Recognition of an AadA C-terminal domain-containing protein by a minibinder

The target was an adenylyltransferase AadA C-terminal domain-containing protein from Micrococcales, possibly represented by a single domain.

Target sequence: MSEPERDPDVVILLATALASHRVLHGAALDTLVTDVPFALLKDAQLAALPALVDDLDGEPRNVLLTLARALHTVETGAIVAKDQAAAVAARRVDPAGADLLLAAAREYLGEGQVDWDRESSQVSSLAQSLITLIQRTSAEA

Starting binder, 79 residues: MRVFFLLELRVPVRRRRRRRQIYLLARVLGRQILRREGLRGPPRVESRSPSSDSDYSVVFARARRGGRPVVFVFRIEID

Computed backbone of the complex, before any changes:
Amino acid sequence: MSEPERDPDVVILLATALASHRVLHGAALDTLVTDVPFALLKDAQLAALPALVDDLDGEPRNVLLTLARALHTVETGAIVAKDQAAAVAARRVDPAGADLLLAAAREYLGEGQVDWDRESSQVSSLAQSLITLIQRTSAEA
Amino acid sequence: MRVFFLLELRVPVRRRRRRRQIYLLARVLGRQILRREGLRGPPRVESRSPSSDSDYSVVFARARRGGRPVVFVFRIEID
């Protein structure tokens, strides 16, 4: 496997492209490239977690929503919209975390705003809760 | 220009890493697709976008010796 094919971000993006591509000329992507096995996708989601943690302070909304999507993906193999993933993940965290995650999803949809600086403590707590869930879910499968 | 394939892909790229992620994805996809056309080795990847703020990027992948490209239109899922 070449170095780009081992990059966790590339693995995740490849799986996303295979799930949601459109052919304008030629053949469908899934006939041209190798599929991403579920085990490889799970490993990539786990491997991507440290970089998400590094970006949490600068991009809290994006990181929290990406963690929610990652949780769904390690559970199901599917990659869904960030707001859908947030709604599902909100049922898995404490009430304060759920409120923040749903507010993040609303902001993502243009349906409100979050004062991210004021929420910094809860952002850290929610991120850790989601990471713990991802790690536990990946270990169970 | 004649192309092998033209594919539209929706990608959830990170704003800070957008250019690198698109390049690497196009390189991986291009290598696999061009290999099926009998063209081995790492592809040459070139991006042509209207602006850095656009919601899409057009990327060409071709064999290092030249020839017909695979073309990707990456639709960017903006944060």

The target's site combined a strand, Arg22 to His25, with a hydrophobic surface including Val10, Leu13, Leu14 and Leu32, bordered by acidic residues such as Asp9 and Asp55. The binder paired its first strand with the target's, laid its first helix on the hydrophobic surface and reached Asp55 with an arginine-rich loop. Every structure and binding effect described here was computed, and none was measured.

Each step altered the best binder so far, called the baseline. Replaced residues belong to the binder, and the partners they touched belong to the target.

1. Phe5Ile/Arg20Tyr/Ile33Phe altered a strand residue lying against Gly26, Ala27 and Leu32, a helix arginine paired with Asp7 and Asp9, and a helix residue touching Leu32 and Val33. So modified, the binder was predicted to bind much less readily. No reliable pose emerged, leaving the cause unassigned, and the starting design remained the baseline.

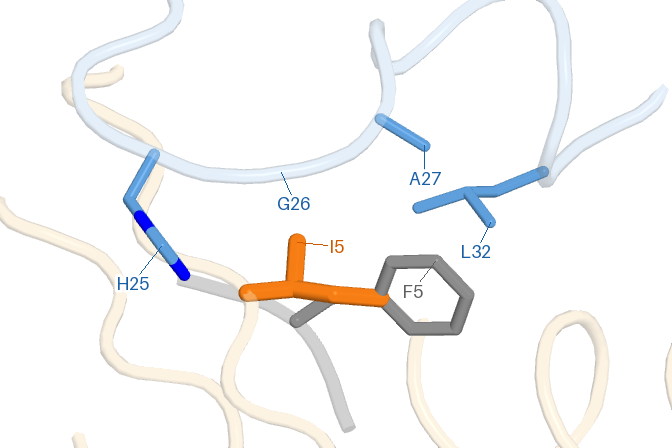
Phe5Ile beside target His25, Gly26, Ala27 and Leu32, with the old side chain gray, the new one orange and target residues blue. Each close-up shows one of several predicted models, with close polar atoms joined by dashes; a bond that most other predictions lack is treated as absent in the text.

2. Phe5His/Arg17Glu/Gly66Asp changed the same strand residue, a loop arginine paired with Asp55, and a glycine without steady contact. Relative to the baseline, this variant was predicted to bind better, and it was carried forward. His5 preserved the phenylalanine's packing and added a hydrogen bond to the Ala27 backbone, while neither new acid held a target contact. A ring that can also hydrogen-bond may suit this spot, although its contribution was not isolated.

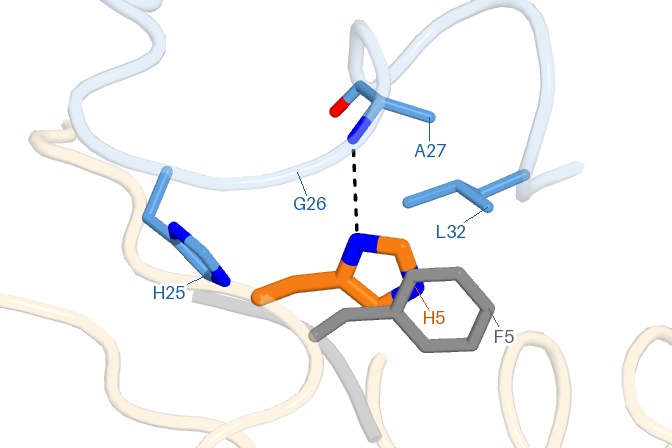
Phe5His beside target His25, Gly26, Ala27 and Leu32.

3. Arg15Val/Arg16Thr/Arg20His/Arg36Met removed four arginines, which had touched, respectively, Glu59, Asp55, Asp7, and Thr31 with Leu32. In terms of predicted binding, this was a large retreat from the baseline. The complex could not be modelled with confidence. Losing so much positive charge beside an acidic surface may have been responsible.

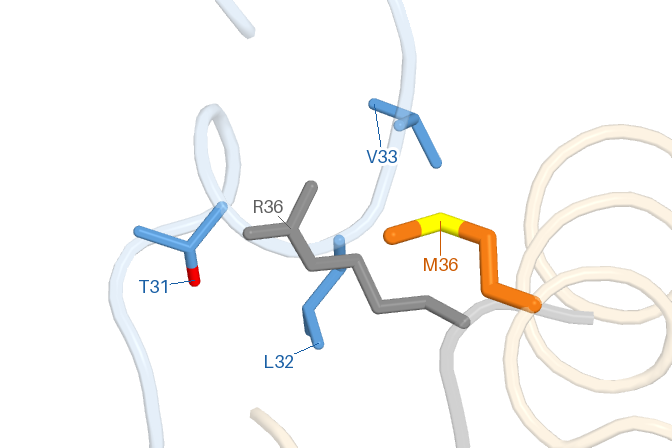
Arg36Met near target Thr31, Leu32 and Val33.

4. His5Lys/Glu8Asp/Val11Gln/Gln32His affected the ring at Ala27, a strand glutamate paired with Arg22, a valine resting on Leu13, Thr16 and Ala17, and a helix glutamine bonded to the Thr34 backbone. What these replacements produced was far weaker modelled binding, with no dependable pose. A polar group at position 11 plausibly suited its largely hydrophobic surroundings poorly, but any of the four could have contributed.

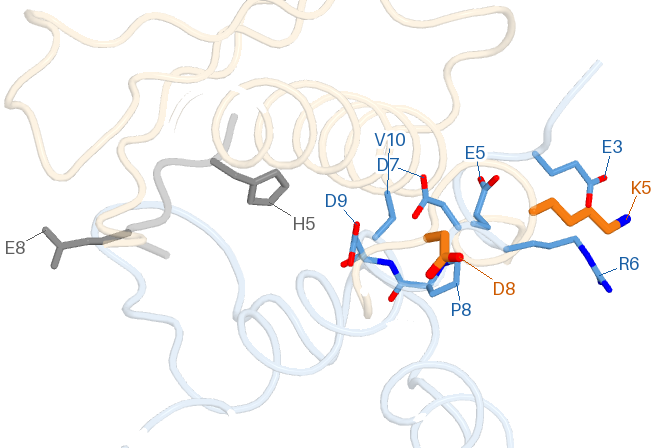
His5Lys/Glu8Asp, overlaid on the baseline pose, with target residues Glu3 and Glu5 through Val10.

5. Arg14Asn/Arg15Met replaced two loop residues, the first touching Ala51 and forming a salt bridge with Asp55, the second lying against Glu59. The binder was now expected to bind less readily. Asn14 made a hydrogen bond to Asp55, and Met15 found no steady partner. Neutral side chains apparently served this acidic patch less well than the arginine pair.

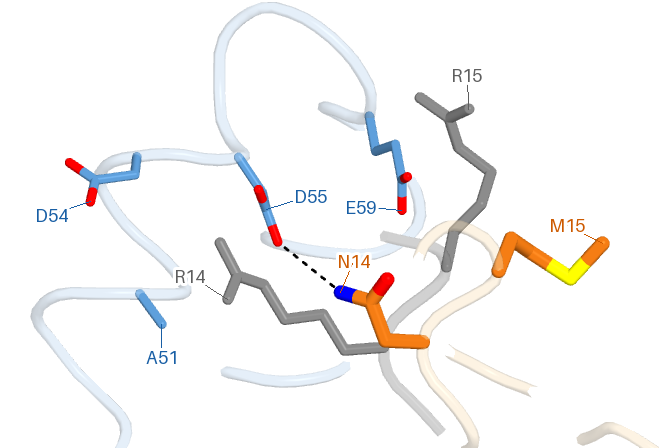
Arg14Asn/Arg15Met near target Ala51, Asp54, Asp55 and Glu59.

6. His5Thr/Arg16Ile/Leu25Ile/Leu29Arg changed the ring at Ala27, an arginine paired with Asp55, and two helix leucines, one on Leu13 and Leu14, the other on Leu14 and target Leu29. Against the baseline, the variant was computed to bind far worse, and its placement was uncertain. Putting a charge among leucines at position 29 was a likely cause, though not a separable one.

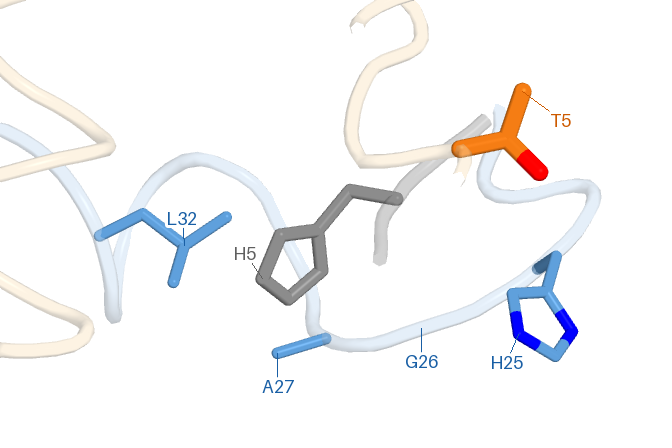
His5Thr, overlaid on the baseline pose, beside target His25, Gly26, Ala27 and Leu32.

7. Arg10Tyr/Leu24Trp/Arg36Phe involved a strand arginine hydrogen-bonded to Ser20 and Tyr108, a helix leucine on Pro4 and Val10, and the arginine bonded to the Thr31 backbone. For binding, the computed result was a loss. All three aromatic residues packed against the target, Tyr10 along Ser20 to Arg22, but the hydrogen bonds to Tyr108 and Thr31 disappeared. The added packing may not have compensated for them.

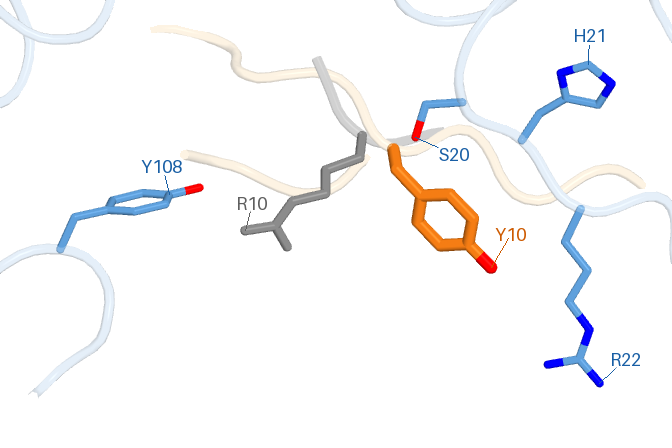
Arg10Tyr beside target Ser20, His21, Arg22 and Tyr108.

8. His5Glu/Glu8Met/Pro12Asp/Ile33Met altered the ring at Ala27, the glutamate paired with Arg22, a loop proline on Leu13 and Thr16, and the isoleucine on Leu32. The predicted effect was much weaker binding. Binder Glu5 and Met33 kept their predecessors' contacts, Met8 lost the salt bridge and its contact with Leu24, and Asp12 turned to Thr66 and Lys82. These exchanges did not clearly explain so large a decline.

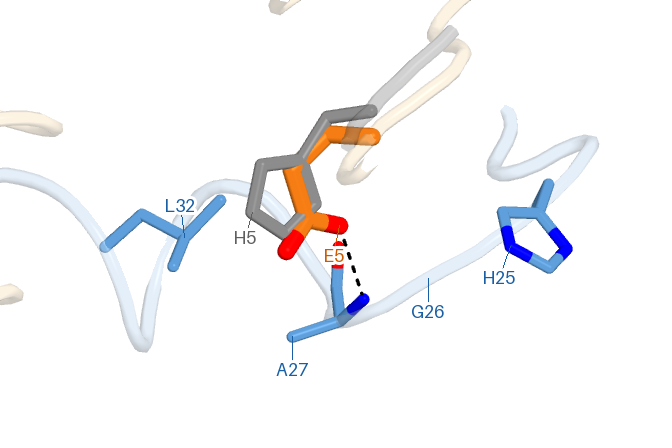
His5Glu beside target His25, Gly26, Ala27 and Leu32.

9. Leu6Pro/Arg10Val/Arg31Gln/Ile33Met changed a strand residue whose backbone paired with Leu24 and His25, the arginine bonded to Ser20 and Tyr108, a helix arginine paired with Glu5, and the isoleucine on Leu32. Thus altered, the binder was predicted to engage the target far less readily, and no trustworthy pose was found. Proline lacks an amide hydrogen and probably disrupted strand pairing, whatever the other replacements did.

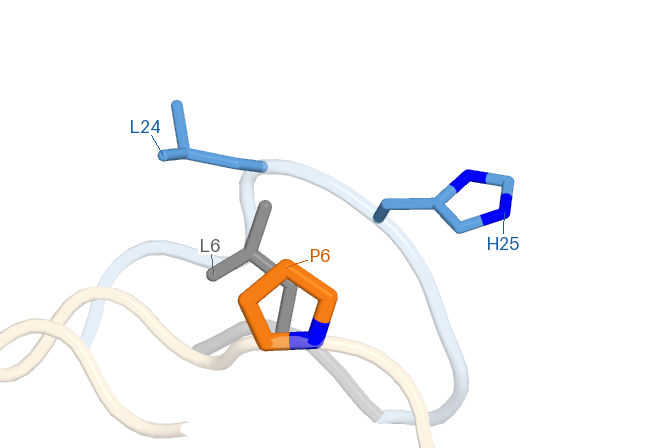
Leu6Pro beside target Leu24 and His25.

10. Phe4Ile/Arg16Gln/Glu37Asp replaced a loop residue grazing His25 and Gly26, an arginine paired with Asp55, and a helix residue just within reach of Leu32. Relative to the baseline, the variant was expected to bind about the same, and it was not adopted. Ile4 remained peripheral, while Gln16 and Asp37 had no steady partners. The Arg16 salt bridge seemed dispensable, perhaps because Arg14 also served Asp55.

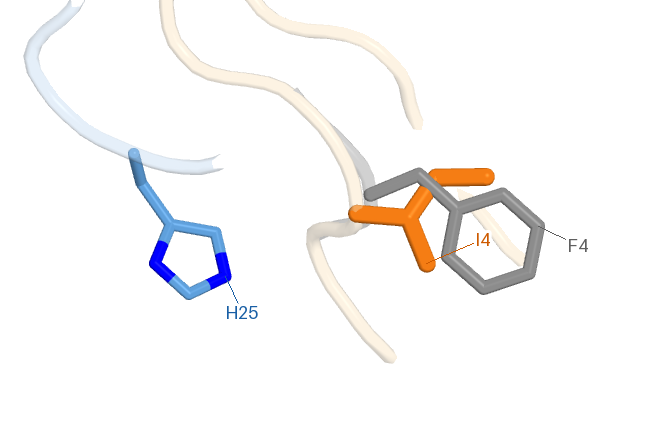
Phe4Ile near target His25.

11. Pro12Asp/Val13Ala/Glu37Trp altered two loop residues lying on Leu13, the proline also touching Thr16, and the glutamate near Leu32. In modelled binding, this was neither a gain nor a loss, and the baseline stood. Asp12 again reached Thr66 and Lys82, Ala13 nearly lost Leu13, and Trp37 packed on Ala27 and Leu32. Several strand contacts disappeared, possibly offsetting the new ones. Asp12 alone was therefore unlikely to explain step 8.

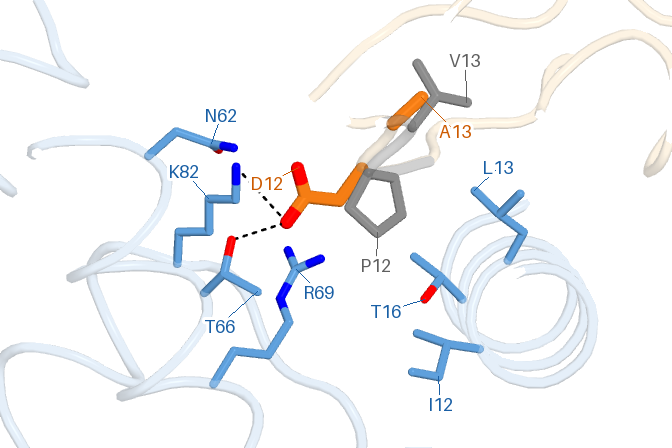
Pro12Asp/Val13Ala among target Leu13, Thr16, Thr66, Lys82 and neighboring residues.

12. Phe4His/Glu8Tyr changed the residue grazing His25 and Gly26 and the glutamate that touched Leu24 and paired with Arg22. What the pair produced was essentially unaltered predicted binding, and it was set aside. His4 stayed marginal, and Tyr8 packed on Arg22, keeping the backbone hydrogen bonding without the salt bridge. The main chain at position 8 appeared to matter more than the charge.

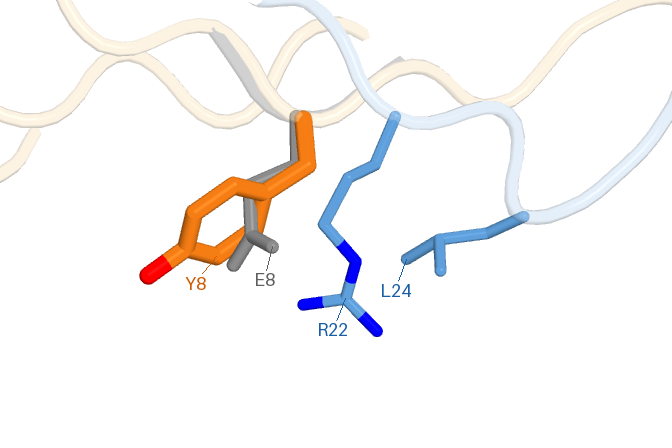
Glu8Tyr beside target Arg22 and Leu24.

13. Leu6Ala/Leu25Phe/Val28Thr/Leu39Phe affected the strand residue on Leu24 and His25, the helix leucine on Leu13 and Leu14, a valine on Pro4, Glu5 and Val10, and a loop residue without steady contact. The binder was now predicted to bind more readily and became the baseline. Ala6 preserved strand pairing, Phe25 kept both leucine partners, Thr28 touched Glu5 and Val10, and Phe39 stayed clear of the target. The larger ring at 25 may have covered the hydrophobic surface better, though the replacements were not tested separately.

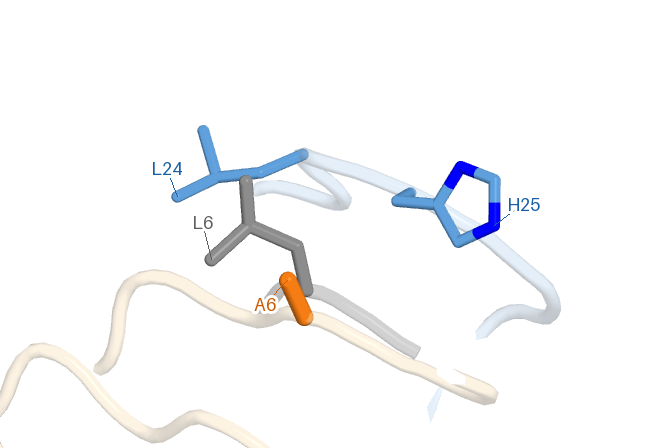
Leu6Ala beside target Leu24 and His25.

14. Leu9Val/Phe25Tyr/Gln32Thr/Ile33Val changed a strand leucine on Ala17, the ring on Leu13 and Leu14, a glutamine bonded to Glu5 and Thr34, and the isoleucine on Leu32. Compared with the baseline, this variant was predicted to bind far worse. Val9 and binder Val33 kept their partners, but Tyr25 exchanged Leu14 for Asp9, and Thr32 lost both hydrogen bonds. A hydroxyl unsuited to the leucine surface and a shorter reach at 32 were both plausible causes.

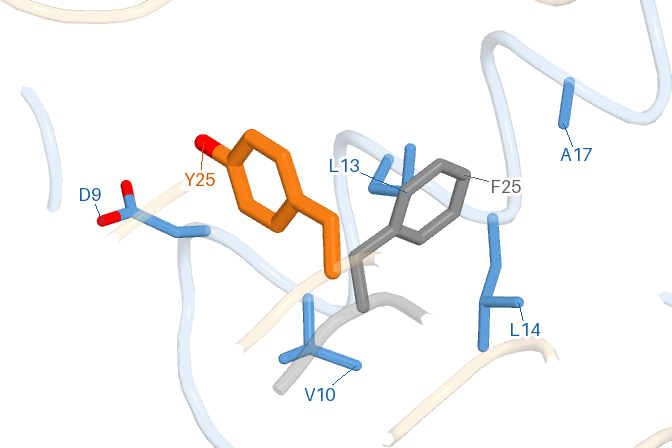
Phe25Tyr among target Asp9, Val10, Leu13, Leu14 and Ala17.

15. Phe4Lys/Leu7Ala/Arg20Thr replaced the peripheral phenylalanine, a strand leucine on Val23 and target Leu29, and the arginine paired with Asp7 and Asp9. In terms of expected binding, the result matched the baseline, which was retained. Lys4 and Ala7 only brushed the target, and Thr20 had no steady partner. Neither the Leu7 packing nor the Arg20 salt bridges seemed essential here.

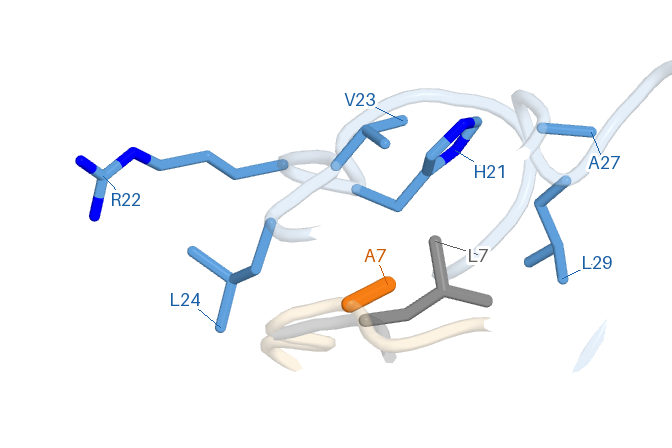
Leu7Ala near target His21 through Leu24, Ala27 and Leu29.

16. Ala6Leu/Arg15Pro/Phe25Leu/Thr28Val reversed three replacements from step 13, at positions touching His25, Leu13 with Leu14, and Glu5 with Val10, and removed the arginine on Glu59. What this produced was weaker computed binding. Leu6 regained Leu24, Pro15 still touched Glu59, Leu25 kept both leucines, and Val28 traded Val10 for Pro4. This was consistent with a benefit from the three step 13 replacements, although the proline confounded the comparison.

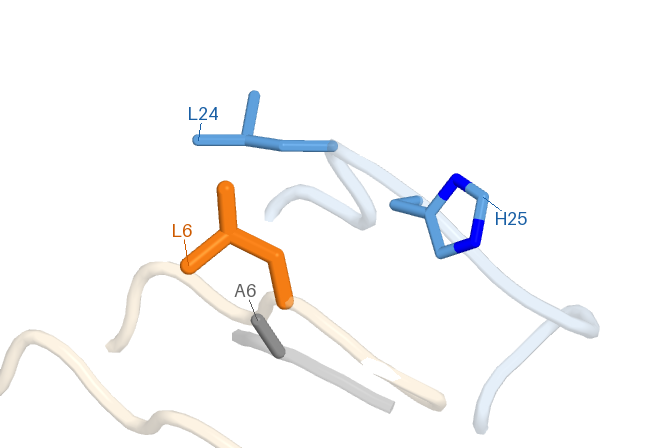
Ala6Leu beside target Leu24 and His25.

17. Ala6Glu/Arg19Glu changed the strand-paired alanine touching His25 and a helix arginine without steady contact. With these glutamates, the binder was predicted to bind more readily, and the variant became the baseline. Glu6 kept the backbone pairing and packed on both Leu24 and His25, Glu19 made no steady contact, and binder Phe25 gained Ala17. Because leucine at 6 had made the same contacts, packing alone was an incomplete explanation; reduced repulsion among the binder's arginines may have helped.

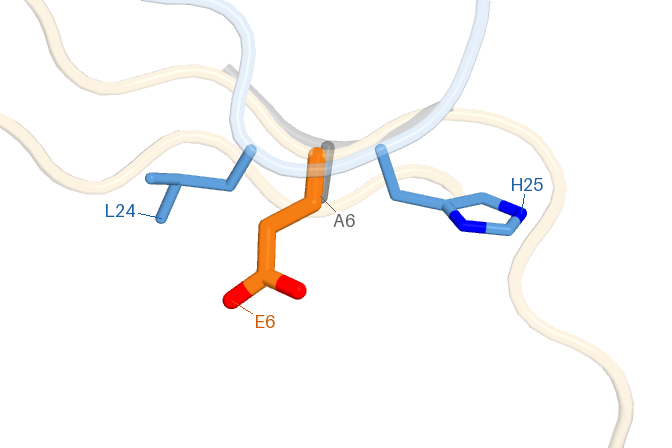
Ala6Glu beside target Leu24 and His25.

18. Glu6Val/Glu8Gln/Gln21Phe altered the strand glutamates on Leu24 and His25 and on Arg22, together with a helix glutamine hydrogen-bonded to Asp9. Relative to the baseline, the variant was expected to bind far worse, and it yielded no credible pose. Since position 8 had tolerated losing its charge, suspicion fell more on Val6 or on a nonpolar ring facing Asp9.

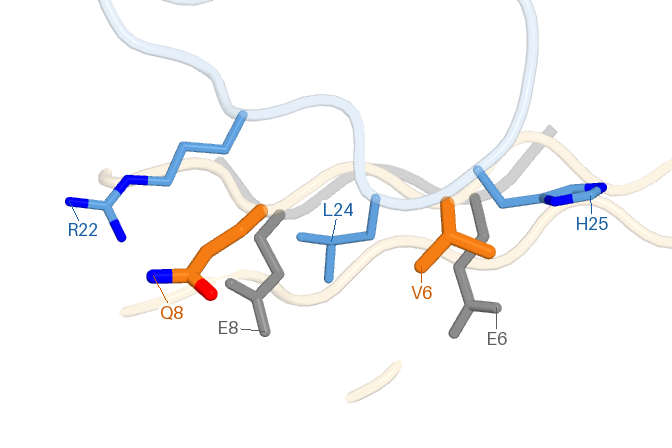
Glu6Val/Glu8Gln beside target Arg22, Leu24 and His25.

The best design was that of step 17, with a confidently modelled interface and much better predicted binding than the start. It carried Phe5His/Leu6Glu/Arg17Glu/Arg19Glu/Leu25Phe/Val28Thr/Leu39Phe/Gly66Asp.

Final sequence: MRVFHELELRVPVRRRERERQIYLFARTLGRQILRREGFRGPPRVESRSPSSDSDYSVVFARARRDGRPVVFVFRIEID

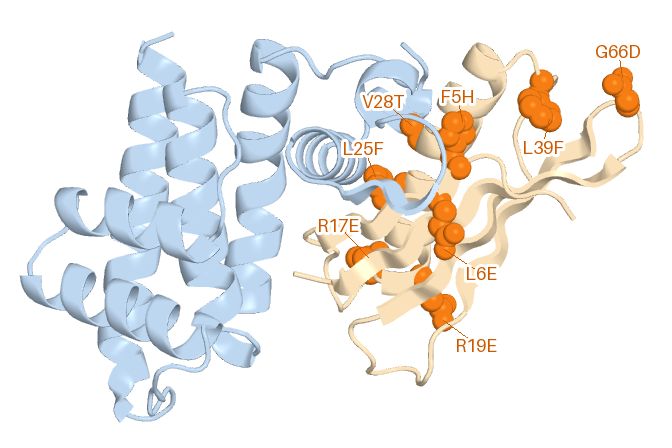
The final complex, with the target pale blue, the binder pale orange and side chains differing from the start as orange spheres.

The predictions favored a binder whose positions 6 and 8 paired through the backbone with target Arg22 to His25. Side chains there had some latitude, with glutamate at both in the best design, and histidine at 5 supplied packing and a hydrogen bond to Ala27. The target's Leu13, Leu14 and Ala17 were best covered by nonpolar residues, namely binder Val11, Phe25 and Leu29, with binder Ile33 on target Leu32.

Around that core, the models favored arginines at binder positions 14 and 15 for Asp55 and Glu59, and hydrogen-bonding side chains at 10, 21, 32 and 36 for Tyr108, Asp9, Thr34 and Thr31. Binder Asp79 paired with target Arg69 but was never varied. Positions 4, 7, 16, 20 and 37 appeared more forgiving, and acids were accepted at 17 and 19. With the caution that every replacement came in company, the predictions argued against proline in the paired strand, polar or charged groups on the leucine surface, and removing the arginines at 14 and 15 together.